The target is adenylate kinase from Hydrogenobaculum sp., an enzyme that transfers phosphate between adenine nucleotides.

Target sequence: MILVLLGPPGSGKGTQGALLKSELSFEHISTGDMLRAEVSKKSPLGLKAEEYMKQGLLVPDDLIIAMIKNILTEAPHKNYVFDGFPRNVNQAEAFETMLNTMRLQVDKVFYFDLEDDVIIKRLSGRRVCPKCGATYNIYYQKPKNDTLCDNDATPLIQRDDDKEEVIVNRLRVYKEQTFPLIEYYKYKNKLFVVSADGTQEEVFEKLKSML

The site includes the target's glycine-rich loop around Gly10, the helix carrying Ala18 and Leu19, another bearing Asp33 and Arg36, and the basic side chains Arg87, Arg126 and Arg170.

The binder is a nanobody, numbered sequentially rather than by an antibody scheme: EVQLVESGGGLVQAGGSLRLFCAASGFRVLLYRMAWLRQAPGKRREWVADIAITGGTFYADSVKDRFTISRDNAKNTVSLQMNSLKPEDTAIYFCARLFDYEEWTDPEDEEVYDLWGQGTQVTVSS

Computed backbone of the complex, before any changes:
Amino acid sequence: MILVLLGPPGSGKGTQGALLKSELSFEHISTGDMLRAEVSKKSPLGLKAEEYMKQGLLVPDDLIIAMIKNILTEAPHKNYVFDGFPRNVNQAEAFETMLNTMRLQVDKVFYFDLEDDVIIKRLSGRRVCPKCGATYNIYYQKPKNDTLCDNDATPLIQRDDDKEEVIVNRLRVYKEQTFPLIEYYKYKNKLFVVSADGTQEEVFEKLKSML
Amino acid sequence: EVQLVESGGGLVQAGGSLRLFCAASGFRVLLYRMAWLRQAPGKRREWVADIAITGGTFYADSVKDRFTISRDNAKNTVSLQMNSLKPEDTAIYFCARLFDYEEWTDPEDEEVYDLWGQGTQVTVSS
């Protein structure tokens, strides 16, 4: 069985992939971890991908597809959950073409749906103490003294990647790139929408009911 | 509360072995990328190993084939088995949780970690 997880940043799709692995024995494939593994073992594909990464370039789709093909060839009967791939229609078509040569298919695509304001709060509300590492969220897990760490009163910081304007922009770009992909899988009758509102366990129970 | 507590450090002779433990509370380790970093006297903190949400394990070149990172989901712990220890492995070892980044995260960048333990001292004598 081959599953694909789709969702905006902060939707918790990676967490759901980890739960599919731990509870239902799926192989959890993330593009980032797959690339790191190929680079770490100095495979021919990993060395080529590393050249792109060192130059700050996107790794070509052909390399990513080749890496996935190698994984599936070694264990074609395992259950897989893909996280972070495909990310656009071109990748989805290439993925389907490669799977068809192996008599495999994407069985279900889960889109994790979450309100924009909830995503923004989950990400932009994060604060960290630079002294002790304690974490907070100004919307959901506030420090007692506004902007200070509860442990040592050090002023809390927000990472640059957690700035609201950065997150709003990333979310806009994600939706623009993801909308055609959602329509692609919807047209193929493979798309399932999962409400990502709730705890990680509540969302996982929804996901399991759709398997 | 959300925290990490390291244990298992100590004094060991060169060539020896040591196992570090990191106990997590307030969250499940299986749902996060977890790492070990170390800081030798007078040096910057450096990445040693990490275990991804997918279960993949990754190591710095200096410790590859000598160290093994693992996690125990039932005990909610992350461990670092250290074999064939050398004097240059002497450091304070920290357990850390990586922030949930989308695609690729450089584990050598300290800004990617959102939770740190207090550290445990490992001393390797010659």

Nothing here was measured; all structures and effects on binding are a model's predictions. Each variant is built on, and compared with, the best design so far, called the baseline.

R28Y+E103F replaces the binder's Arg28, salt-bridged to target Glu23 and Glu201, and its Glu103, paired with target Arg87. The model reports greatly impaired binding. No reliable pose emerges, but neither aromatic ring could keep those charge pairs.

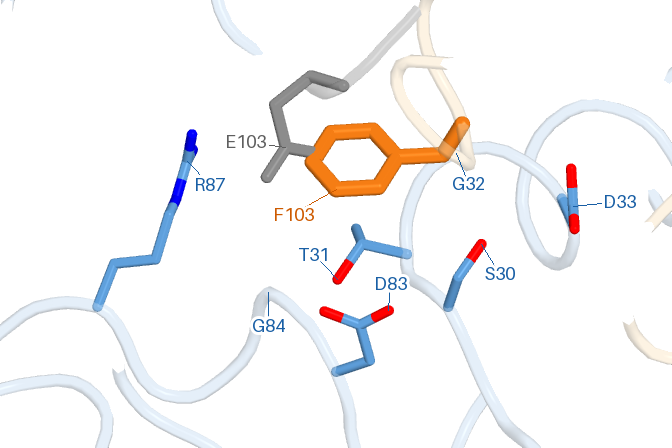
E103F overlaid on the earlier pose near target Thr31 and Arg87, with the old side chain gray, the new orange and target residues blue. Throughout, dashed lines are the polar contacts of just the one model drawn; a bond that most other predictions lack is treated as absent in the text.

I53R+F99E changes Ile53 in CDR2, resting on target Ala18, and Phe99 in CDR3, against target Arg126 and Asp162. It leaves the nanobody a stronger predicted binder and becomes the baseline. Arg53 reaches target Gly14 and His28 as well as Ala18, while Glu99 only grazes target Arg126, which gains a hydrogen bond from binder Tyr101. Arginine's longer reach or the added acid near a basic residue could be responsible.

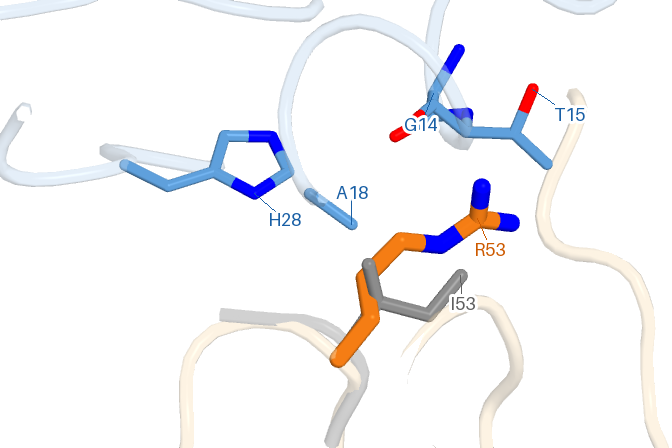
I53R beside target Gly14, Ala18 and His28.

F58I+E108Y alters Phe58 in CDR2, which lies against target Asp33, Arg36 and Ala37, and Glu108 in CDR3, which has no lasting partner. This variant is predicted to bind far worse. Its placement is uncertain; branched isoleucine may cover the helix less well than a flat ring.

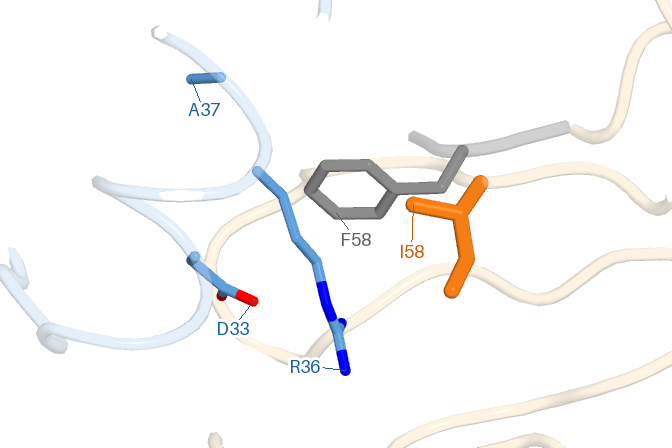
F58I beside target Asp33, Arg36 and Ala37.

T54H+E103T replaces two hydrogen-bonding residues: binder Thr54 bonds to target Asp33 and touches His28, while binder Glu103 now bonds to target Thr31. In a word, the prediction is worse, and by a wide margin. The model settles on no pose. Histidine may be too bulky, or threonine too short to stand in for glutamate.

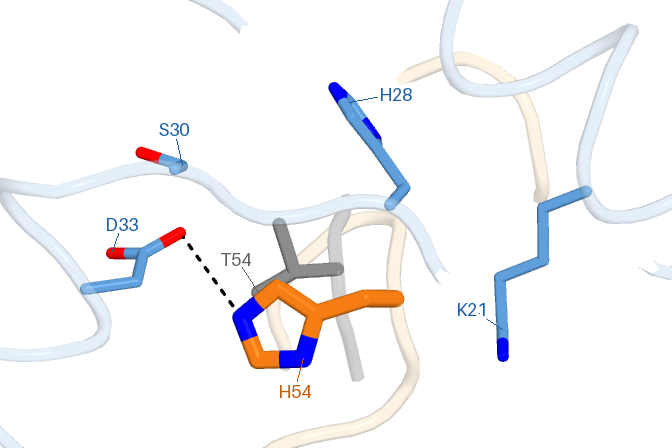
T54H near target His28 and Asp33.

Y32L+F58Y+Y101S spans all three CDRs. Binder Tyr32 hydrogen-bonds to target Gln200, Phe58 covers the target's Arg36 helix, and Tyr101 meets target Leu123, Arg126 and Arg170. As a set, these changes are expected to bind far less tightly than the baseline. Without a dependable structure, the cost cannot be assigned to any one ring.

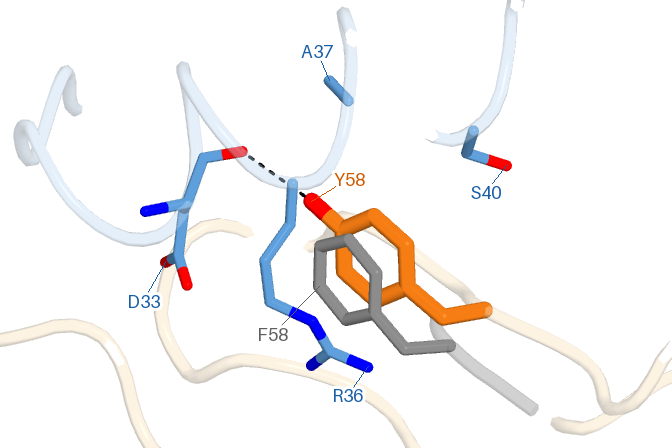
F58Y near target Asp33, Arg36 and Ser40.

L31H+R33Y changes CDR1, where Leu31 nestles against target Thr15, Ala18 and Leu19, and Arg33 pairs with target Asp33 near the like-charged Arg36. The model returns sharply impaired binding and no trustworthy pose. A polar histidine plausibly suits that largely nonpolar patch poorly, though tyrosine may contribute.

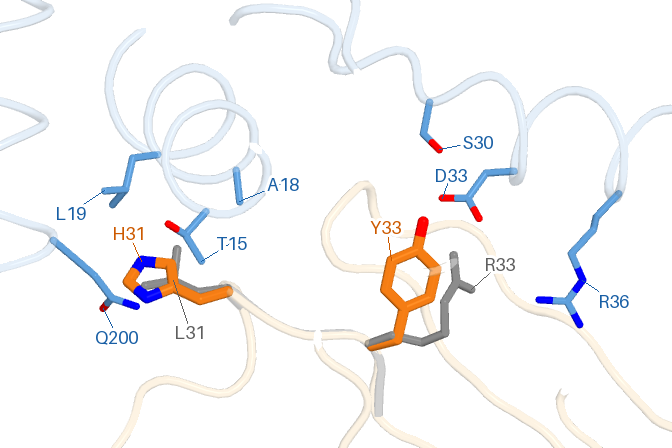
L31H+R33Y overlaid on the earlier pose near target Thr15, Leu19 and Asp33.

F58M+E111L removes the binder's ring from the target's Arg36 helix and replaces Glu111, which brushes target Arg159. The result is a much weaker predicted binder. The pose shifts: Met58 keeps only target Arg36, Leu111 has no stable partner, and binder Pro107 leaves Arg36. New contacts from binder Thr54 and Trp104 apparently cannot compensate.

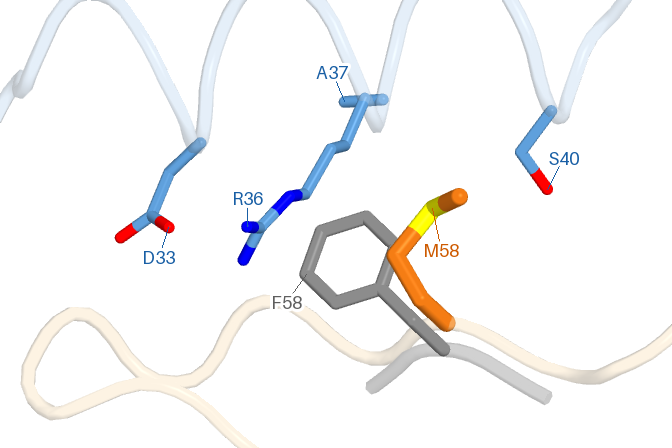
F58M near target Asp33, Arg36 and Ala37.

L31V+F58Y shortens the leucine facing target Thr15, Ala18 and Leu19 and adds a hydroxyl to the ring on target Arg36. The variant binds far worse in the model, which cannot place it reliably. Valine may fall short of its patch, or the hydroxyl may fit badly.

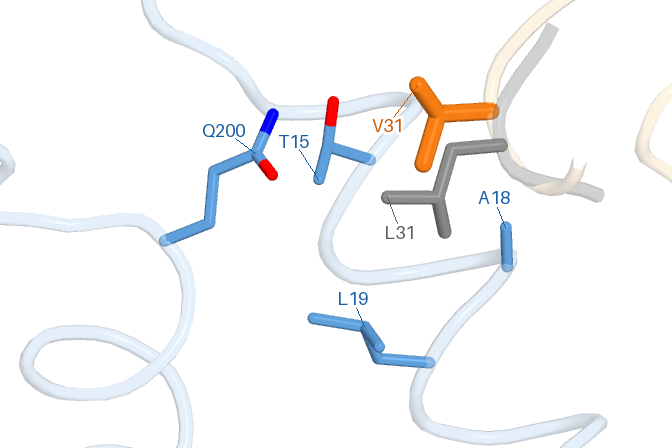
L31V beside target Thr15, Ala18 and Leu19.

R33L+Y101W replaces the arginine paired with target Asp33 and the tyrosine touching target Leu123, Arg126 and Arg170. One word sums up the prediction: neutral, so the baseline stays. Leu33 skims target Arg36, Trp101 lies against target Pro9, Leu123 and Arg126, and binder Thr54 gains packing against Asp33. Losing a salt bridge may be offset by relieving repulsion, while one aromatic substitutes for another.

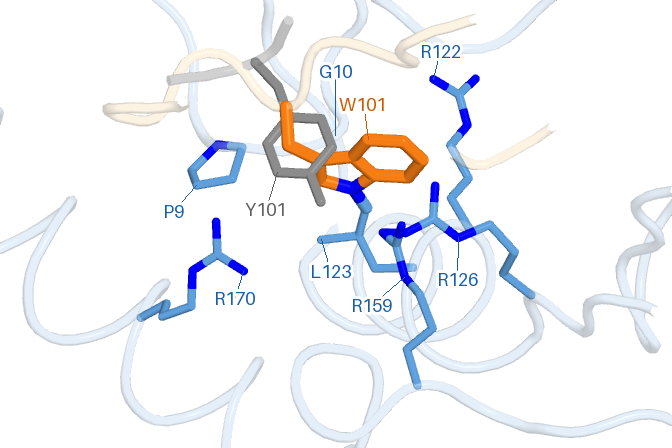
Y101W among target Pro9, Leu123 and Arg126.

A52E+R53S alters CDR2, where Ala52 lightly touches target Asp33 and Arg53 spans target Gly14, Ala18 and His28. Taken together, they are expected to make binding far looser. The pose is unresolved, but glutamate could repel Asp33, and serine lacks arginine's reach.

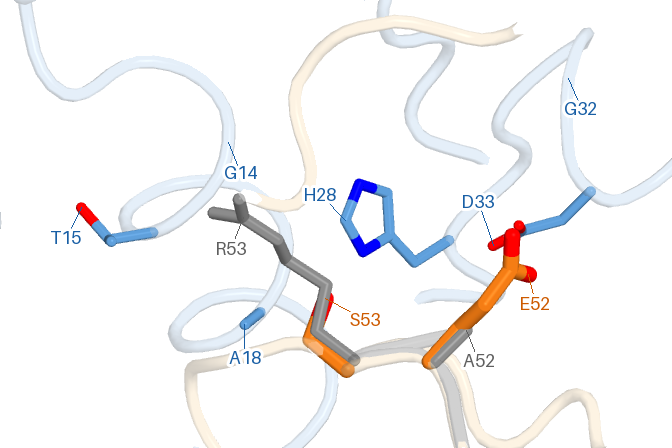
A52E+R53S overlaid on the earlier pose near target Ala18, His28 and Asp33.

E102D+E103P changes neighboring CDR3 acids, one grazing target Pro9 and the other hydrogen-bonded to target Thr31. The computed result is severely impaired binding. Asp102 holds no steady contact and Pro103 sits on target Gly32. Binder Trp104 gains target Met53, but Tyr101 loses its packing on target Leu123 and its bond to Arg126, and binder Pro107 leaves target Arg36. Proline's rigid backbone may reshape the loop.

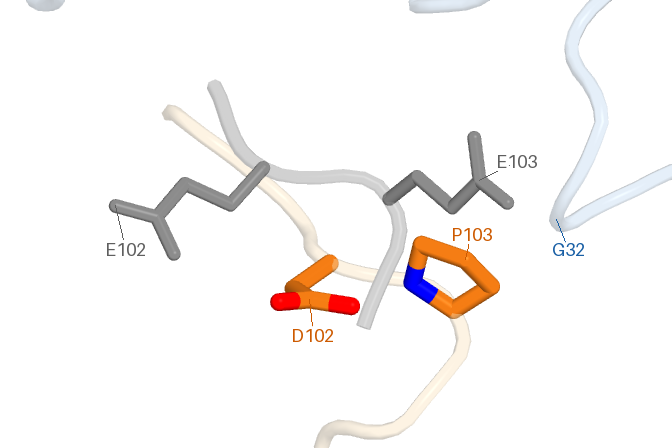
E102D+E103P near target Gly32, with the old binder overlaid on the new pose.

F58T+Y113D+L115H puts polar residues in place of binder Phe58 on the target's Arg36 helix, Tyr113 at the edge of target Arg159, and Leu115 on target Thr135. This leaves a far weaker predicted binder with no clear pose. Lost hydrophobic surface is a plausible cause.

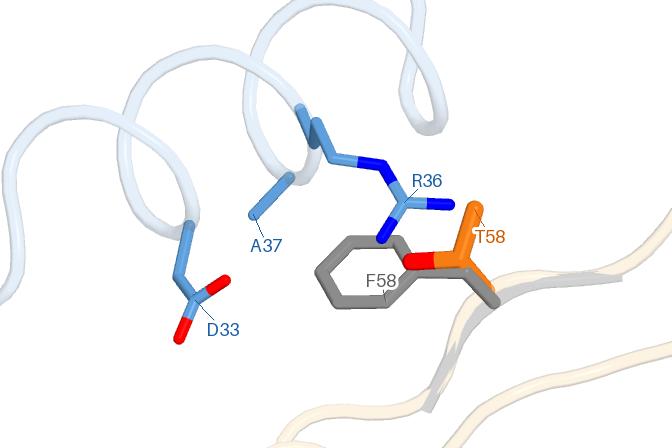
F58T overlaid on the earlier pose beside target Asp33, Arg36 and Ala37.

F58M+E103Y+D114T replaces that same ring, the glutamate bonded to target Thr31, and binder Asp114, salt-bridged to target Arg126. The variant is computed to bind much worse. Its contacts cannot be read with confidence, though removing two acids probably suits this arginine-rich site poorly.

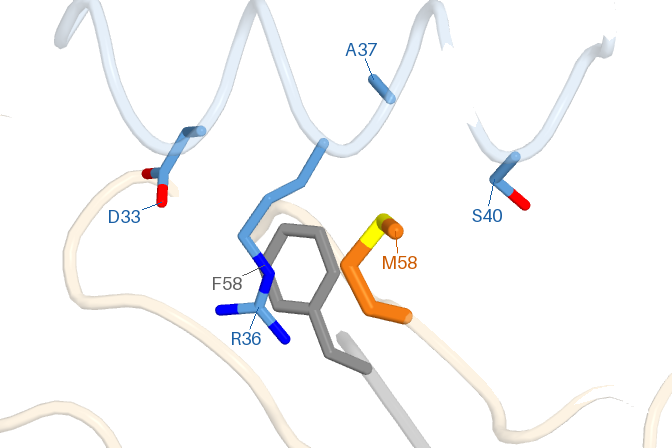
F58M beside target Arg36, Ala37 and Ser40.

E102Q+E108A neutralizes binder Glu102, just touching target Pro9, and Glu108, which lacks a regular partner. The predicted verdict, in a word, is worse. Gln102 brushes target Arg170, Ala108 remains unengaged, and binder Glu111 now sits near the like-charged target Asp161. That repulsion, or reduced long-range attraction to the target's arginines, may explain it.

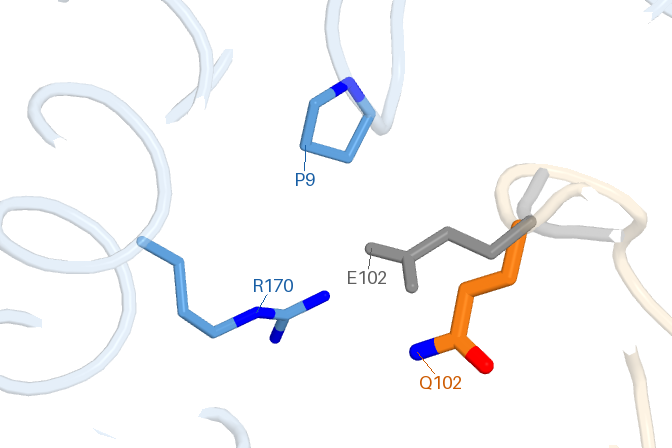
E102Q near target Pro9 and Arg170.

F58D+Y101D puts acids in place of the rings lying on target Arg36 and Leu123, respectively. On the model's estimate, this variant binds far less tightly than the baseline. Asp58 forms a salt bridge with target Arg36 but loses Asp33 and Ala37. Backbone hydrogen bonds link binder Asp101 to target Lys13 and binder Thr54 to target Lys21. Charge pairing seems a poor substitute for aromatic packing here.

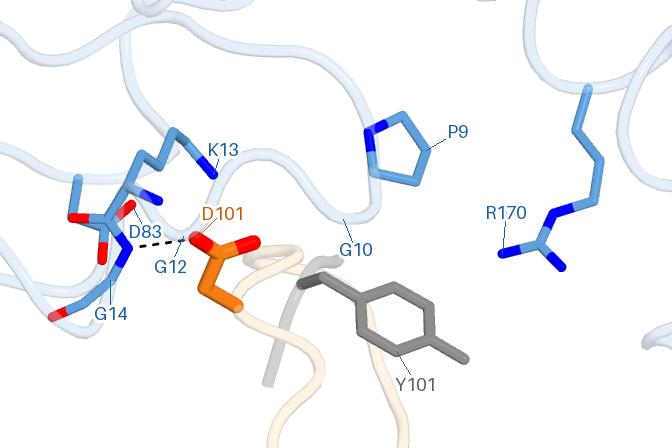
Y101D near target Pro9, Lys13 and Arg170.

E102D+E111T shortens two CDR3 residues in glancing contact with target Pro9 and Arg159, respectively. The model reports improved binding, and this becomes the baseline. Asp102 lightly meets target Arg170 and Thr111 still brushes Arg159, while binder Thr54 and Tyr101 lose their hydrogen bonds to target Asp33 and Arg126. These contacts do not explain the gain, but the result points to proline as the likelier problem in E102D+E103P.

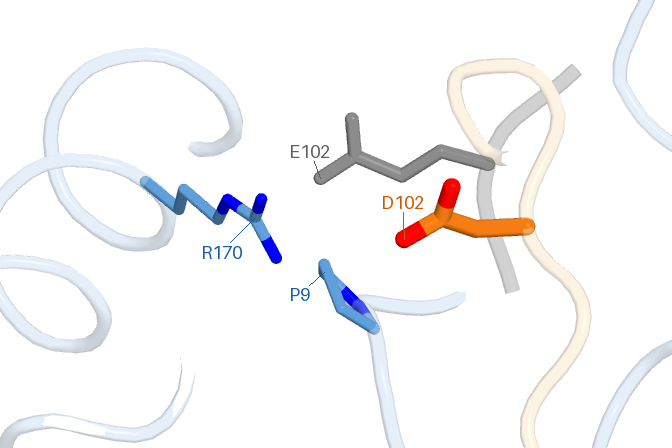
E102D near target Pro9 and Arg170.

D100E+W104D+T111E changes three lightly engaged binder residues: Asp100 by target Leu123 and Arg126, Trp104 by target Arg87, and Thr111 by target Arg159. It leaves a stronger predicted binder and is carried forward. Neither Glu100 nor Asp104 holds a lasting contact, the restored Glu111 grazes Arg159, and binder Thr54 regains its bond to target Asp33. Extra negative charge near the basic site may help, although no single change can be credited.

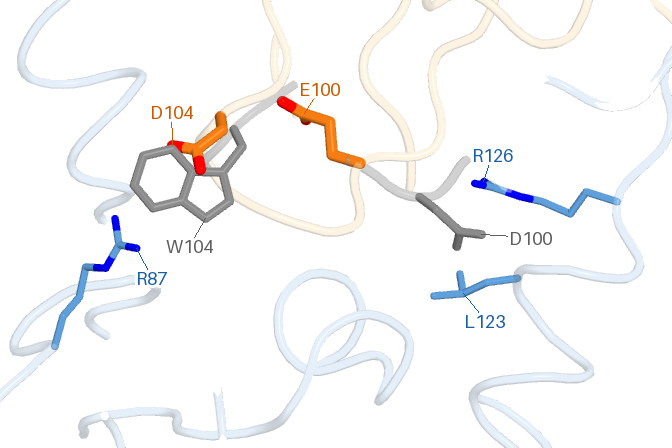
D100E+W104D near target Arg87, Leu123 and Arg126.

This design is the best overall. It differs from the start by I53R+F99E+D100E+E102D+W104D, has a confidently modelled interface, and is predicted to bind far better.

Final sequence: EVQLVESGGGLVQAGGSLRLFCAASGFRVLLYRMAWLRQAPGKRREWVADIARTGGTFYADSVKDRFTISRDNAKNTVSLQMNSLKPEDTAIYFCARLEEYDEDTDPEDEEVYDLWGQGTQVTVSS

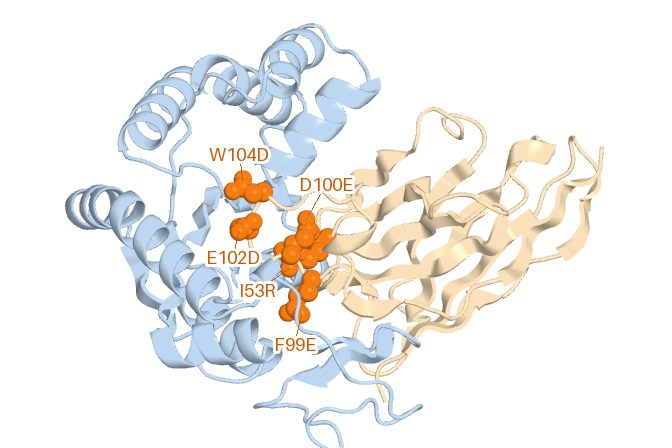
The final complex, with the target pale blue, the binder pale orange and side chains that differ from the start as orange spheres.

Against this target, the predictions favor close packing on the helices. Binder Leu31 covers target Thr15 and Leu19, a long Arg53 reaches target Gly14 and Ala18, and a small Thr54 hydrogen-bonds to target Asp33. Phenylalanine appears preferred at binder position 58: every variant replacing it fares far worse, though each carries other changes. Position 101 favors an aromatic against target Leu123 and Arg126, either tyrosine or possibly tryptophan.

They also favor complementary charge, especially an acidic CDR3. Binder Asp102 pairs with target Arg170, Glu103 with target Arg87, and Asp50 and Glu108 with target Arg36, while binder Arg28 meets target Glu23 and Glu201. The modelled results argue against trading the rings at 58 and 101 for acids, neutralizing these CDR3 charges, placing proline at 103, or adding an acid beside target Asp33.